# Fitting an antibody Fv to a charged, helical site on a DUF3263 protein

A surface that mixes acids, bases and a few nonpolar side chains is awkward to complement. A charge placed to attract one residue may repel its neighbour, and any charge that is buried must make up for the water it loses. This is the problem posed by a mostly helical site on the target, a DUF3263 domain-containing protein from Micrococcaceae. All structures and binding outcomes here are computational estimates, and none has been measured.

Target sequence: MGAQAGELDEQQRAILDLEKRRFKYQGAKERAIGAQLGMPVTEYYQRLNALLDTEAAWAAEPVLVRRLRELRDS

Starting antibody Fv: VH: EVKLLESGGGLVKPGGSLKLSCTASGIDFSKYDFSWVRQIPEKRLEWVASIGVDGSATYPDSVAGRFTISRDNVRNILYLQMSSLRSEDTALYYCARGFRLKYWGQGTLVTVSS VL: DIVMTQAAFSNPVTLGTSASISCRSTKSLLDSEGDTWLYWYLQKPGQSPQLLIYQASKRASGVPNRFSSSGSGTDFTLRISRVEAEDVGVYYCAQAFDRHRTFGGGTKLEIK

Binder residues carry H: for the heavy chain or L: for the light chain, and target residues have no prefix. Numbering runs sequentially along each chain and follows no antibody scheme. Each trial is made from, and compared with, the best design so far, called the parent.

## CDR-H3 and the light-chain loops

Trial 1 makes H:F99V + L:E33Y, and predicted binding is reduced. A ring in CDR-H3 becomes a small branched side chain, while an acid in CDR-L1 becomes aromatic. Neither design can be placed reliably on the target, so contacts offer no explanation.

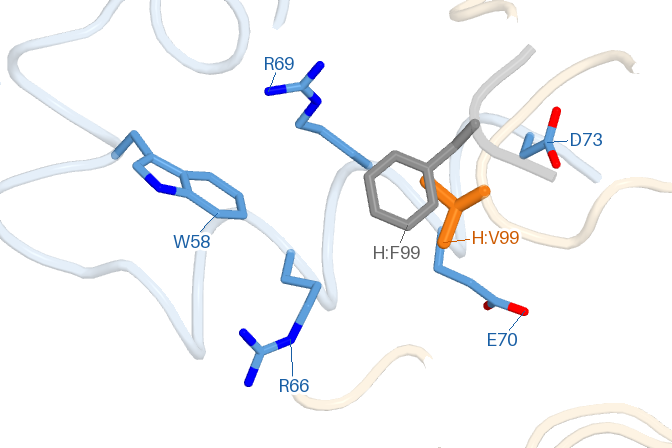
H:F99V near target W58, R66, R69, E70 and D73, with the old side chain in gray, the new one in orange and target residues in blue. These views use one predicted model apiece and draw its polar contacts as dashes; the text goes by what most predictions agree on, which may be fewer bonds.

Trial 2 tests H:F99G alone, giving a poorer predicted binder. The binding geometry is again uncertain. Glycine removes the ring and loosens the backbone, and either effect could be responsible.

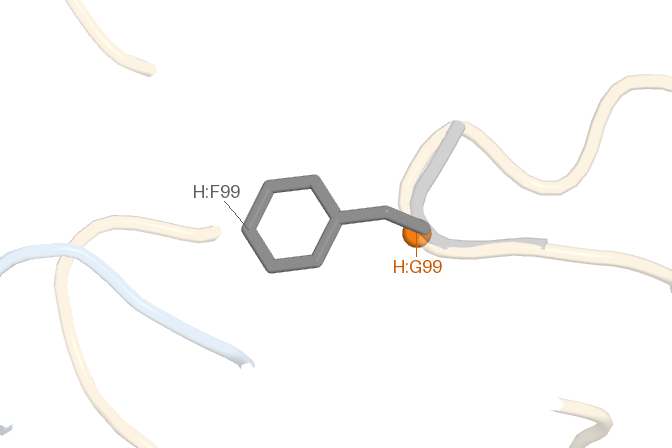
H:F99G, with the old binder laid onto the new pose and no target residue near enough to draw.

In trial 3, L:D31A, the modelled interaction gets weaker. CDR-L1 loses a carboxylate, which hints that the acid is useful, although no dependable model yet identifies a partner for it.

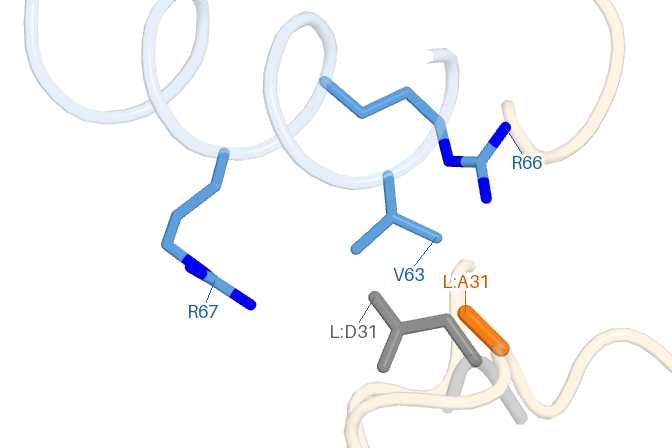
L:D31A with target V63, R66 and R67.

Trial 4 makes L:F97Y + L:R99I, and predicted affinity rises. The Fv now takes a well-defined position on the target. In CDR-L3, L:Y97 lies against R66 and forms a backbone hydrogen bond with it, while L:I99 rests on E55 and W58. Isoleucine plausibly suits the tryptophan ring, and removing an arginine may ease the approach to an arginine-rich helix. Neither replacement is tested alone, so the credit belongs to the pair. This design becomes the parent.

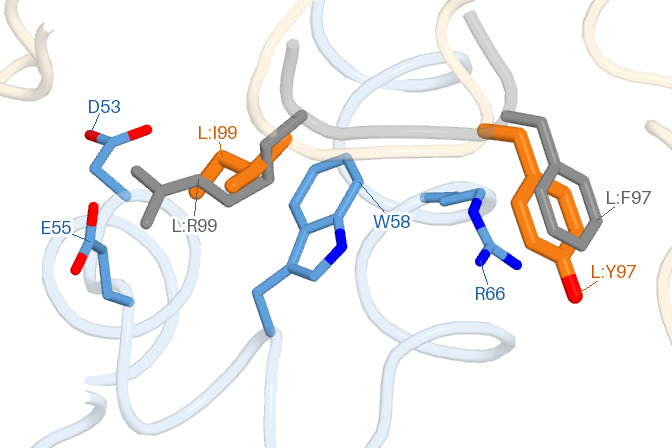
L:F97Y + L:R99I with target D53, E55, W58 and R66.

## CDR-H2, CDR-H3 and their light-chain neighbours

With H:S56D + L:Y97R, trial 5 is predicted to bind more weakly. In the parent, H:S56 touches D53 and L:Y97 meets R66, whereas the variant has no reliable placement. Each replacement would bring a charge beside a target charge of the same sign, so repulsion is a reasonable inference.

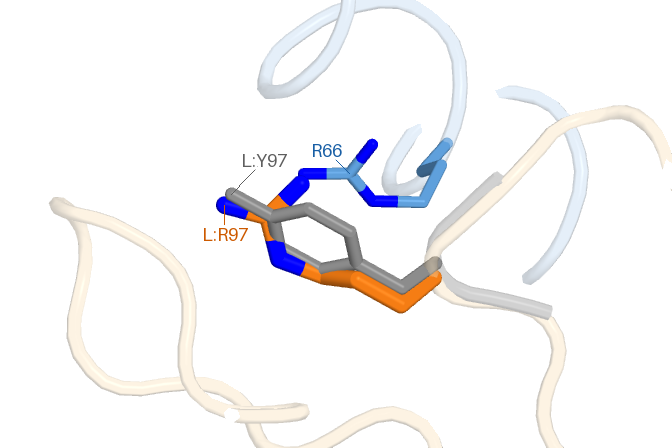
L:Y97R beside target R66.

Trial 6 introduces H:V53K + H:F99W, and predicted affinity falls. The parent's H:V53 contacts N49 and has a backbone hydrogen bond to D53. H:F99 nestles among W58, R69, E70 and D73, with a backbone hydrogen bond to D73. The variant's position is uncertain. The larger ring may not fit, or lysine may be a poor substitute for a compact nonpolar group.

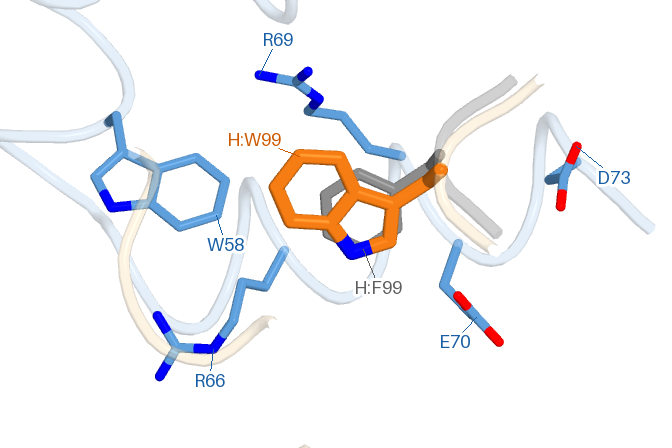
H:F99W among target W58, R66, R69, E70 and D73.

Trial 7, H:R100M + L:E33Y, yields a poorer predicted binder. H:R100 lies along E70, D73 and S74, forming a salt bridge to E70 and a backbone hydrogen bond to D73, while L:E33 touches V63. After the replacements, the model no longer settles on a clear arrangement. Methionine cannot supply the salt bridge, but L:E33Y, also present in trial 1, may share the blame.

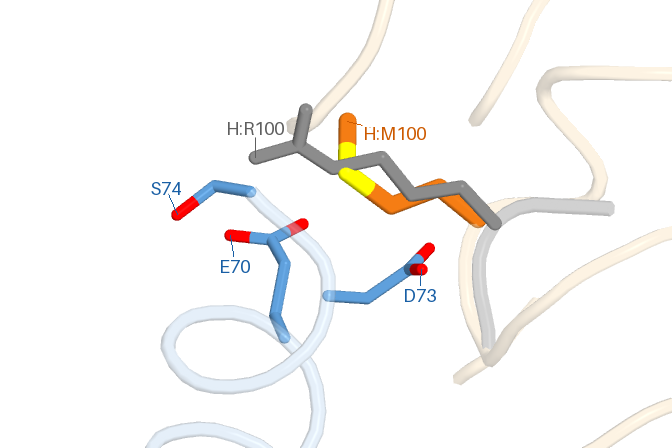
H:R100M with target E70, D73 and S74.

Trial 8 makes H:R97K + L:D98I, and predicted binding is reduced. Lysine keeps the salt bridge to D73, and L:98 only grazes W58 with either side chain. Elsewhere, H:V53 gains contact with R72 and L:Y39 loses its hydrogen bond to E70. These small shifts do not clearly explain the result.

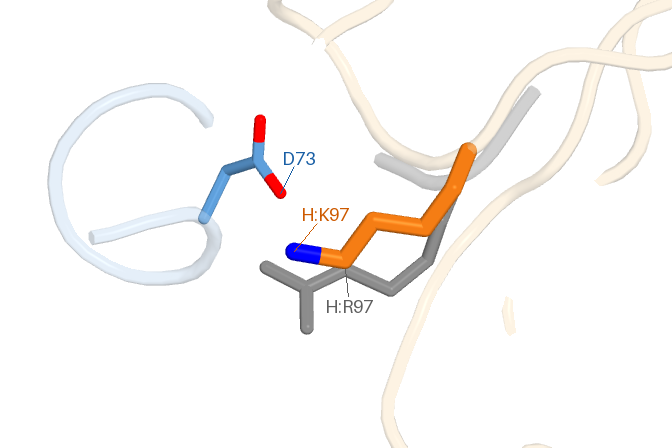
H:R97K beside target D73.

In trial 9, H:F99A + H:R100K, the modelled interaction gets much weaker. The parent's CDR-H3 contacts, from W58 to S74, give way to an uncertain placement. Alanine lacks the ring's broad surface, and lysine keeps the charge but not arginine's flat, hydrogen-bonding head. Both losses may contribute. The trial 4 design remains the parent.

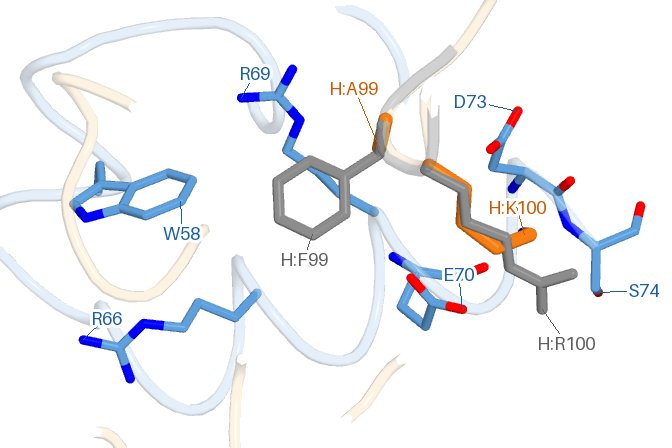
H:F99A + H:R100K laid onto the earlier design's pose, with target W58, R66, R69, E70 and D73.

## The heavy-chain loops around target D53

Trial 10 tests H:D54G, and predicted affinity rises sharply. The old aspartate in CDR-H2 touches A50 but sits close to another acid, D53. Glycine removes that charge and makes a backbone hydrogen bond to D53. H:V53 also gains contact with R72, while the H:R97 salt bridge to D73 drops out of this model. Relief of repulsion is the likeliest cause, perhaps helped by glycine's backbone freedom. The replacement is carried forward.

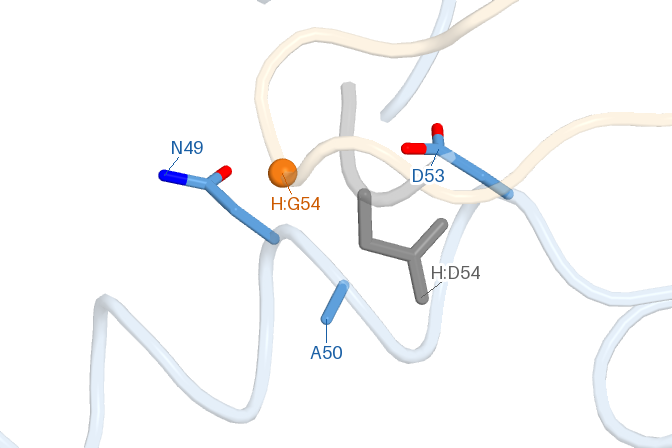
H:D54G with target N49, A50 and D53.

Trial 11, H:D33G, leaves predicted binding essentially unchanged. This CDR-H1 aspartate is also near D53, but it forms salt bridges to R69 and R72. Glycine makes no lasting contact, so lost attraction may roughly cancel relieved repulsion. Nearby, H:S56 gains a hydrogen bond to the D53 backbone, while the contact of H:V53 with R72 and the bond from H:G54 to D53 disappear. The parent keeps its aspartate.

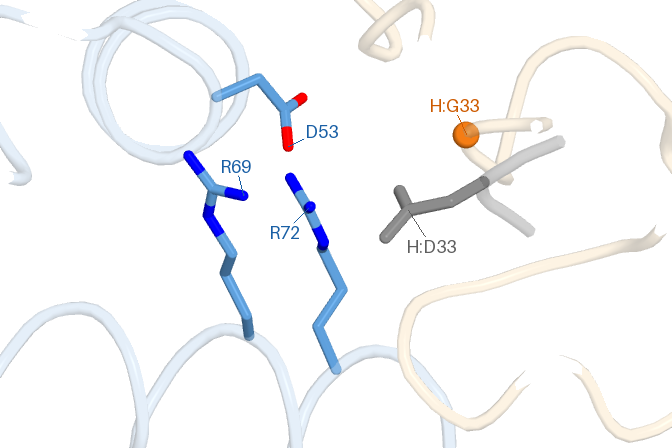
H:D33G with target D53, R69 and R72.

Trial 12, H:D33E, is predicted to bind more tightly. Glutamate retains the salt bridges to R69 and R72 and is still close to D53. Its extra methylene may allow a better balance between these charges, although the contacts alone do not show why it is favored. H:V53 loses contact with R72 and H:G54 loses its bond to D53, which suggests that neither is essential to the gain in trial 10. This design is the new parent.

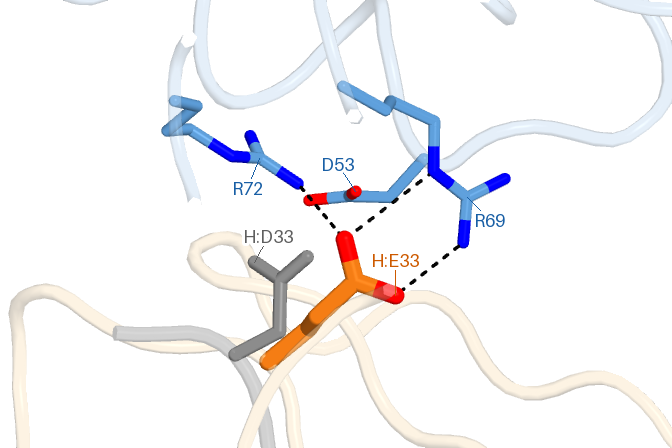
H:D33E with target D53, R69 and R72.

Trial 13 combines H:S56T + L:A96Y and gives a poorer predicted binder. Threonine sits against D53 and T54 just as serine does, and tyrosine, like alanine, only brushes W58 and R66. The added bulk brings no new contact, and the cause of the decline is unclear.

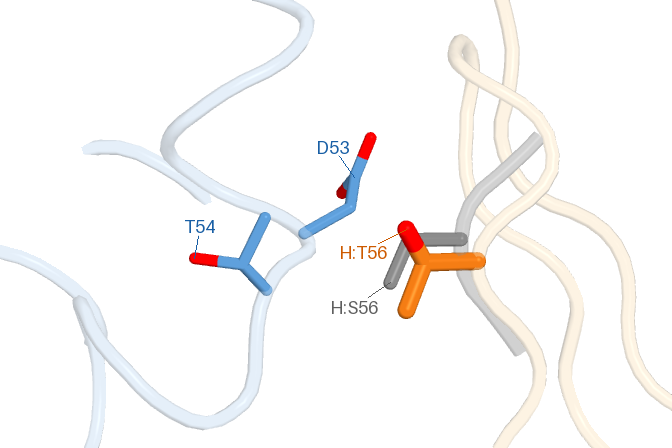
H:S56T with target D53 and T54.

## The face toward target V63 to D73

With H:F99K in trial 14, predicted affinity falls steeply. Lysine keeps contact with R69 and E70, retains the backbone hydrogen bond to D73 and even adds a salt bridge to E70. However, the ring's packing against W58 and D73 is gone, and L:Y54 loses contact with E70. A new charge pair apparently cannot replace a well-fitted aromatic ring.

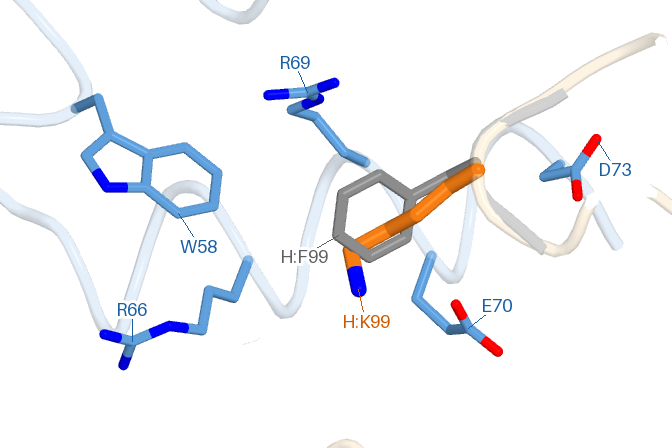
H:F99K among target W58, R66, R69, E70 and D73.

Trial 15 makes L:D31V, and predicted binding is greatly reduced. Valine still touches V63 but cannot form the aspartate's salt bridge to R66. Other contacts go with it: L:E33 with V63, L:Y54 with E70, and the packing of L:Y97 against R66. Together with the alanine of trial 3, this suggests that the acid helps hold the light chain in position.

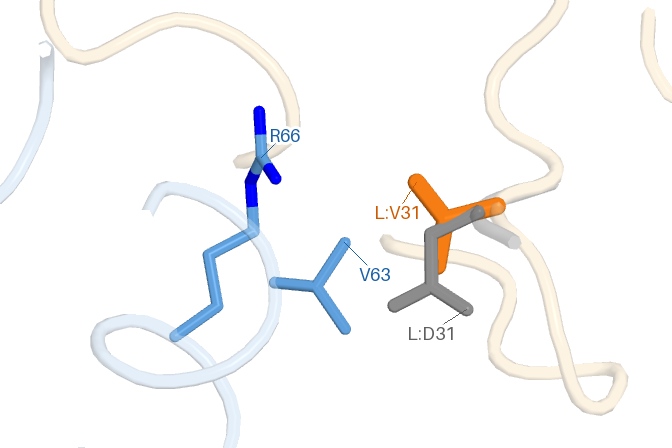
L:D31V with target V63 and R66.

In trial 16, H:L101I, predicted affinity stays about level. Neither isomer makes steady contact with the target. The L:Y39 hydrogen bond to E70 is lost at no evident cost, so its loss alone is unlikely to explain trial 8. The parent is retained.

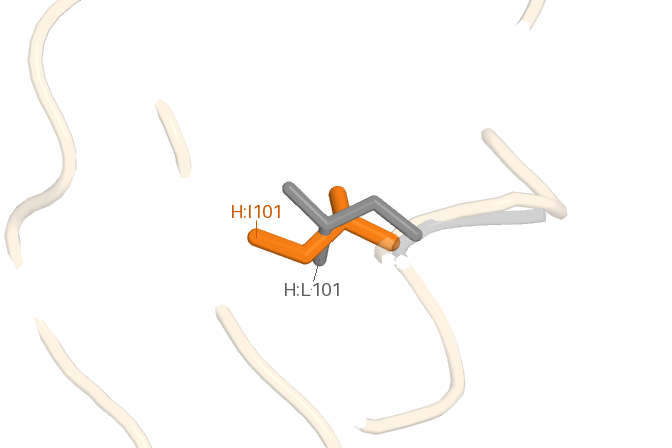
H:L101I, with no target residue near enough to draw.

## The whole interface

The best design comes from trial 12 and carries H:D33E + H:D54G + L:F97Y + L:R99I. It is a far better predicted binder than the starting Fv, and its interface is modelled with confidence.

Final sequence: VH: EVKLLESGGGLVKPGGSLKLSCTASGIDFSKYEFSWVRQIPEKRLEWVASIGVGGSATYPDSVAGRFTISRDNVRNILYLQMSSLRSEDTALYYCARGFRLKYWGQGTLVTVSS VL: DIVMTQAAFSNPVTLGTSASISCRSTKSLLDSEGDTWLYWYLQKPGQSPQLLIYQASKRASGVPNRFSSSGSGTDFTLRISRVEAEDVGVYYCAQAYDIHRTFGGGTKLEIK

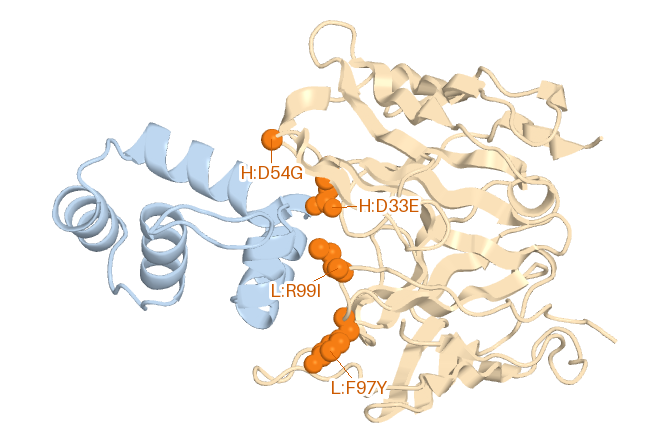
The final complex, with the target in pale blue, the binder in pale orange and side chains that differ from the start as orange spheres.

The predictions favor phenylalanine at H:99, set among W58, R69, E70 and D73, with matched charges around it. These are aspartate at L:31 for R66, glutamate at H:33 for R69 and R72, arginine at H:100 for E70, and arginine at H:97 for D73, a salt bridge present again in the final model. Support for the binder's arginines is less direct, since they are replaced only in combination with other residues.

In CDR-L3, the favored pair is tyrosine at L:97 against R66 and isoleucine at L:99 against E55 and W58. CDR-H2 does best with small, uncharged residues near D53, especially glycine at H:54. L:W37, L:Y39, L:Y54 and L:Q55 gather around E70, and H:T58 meets E55, but their preferences are untested.

The predictions argue against shrinking or charging H:99, removing the acid at L:31, and placing an acid beside D53 unless it can also reach a target arginine.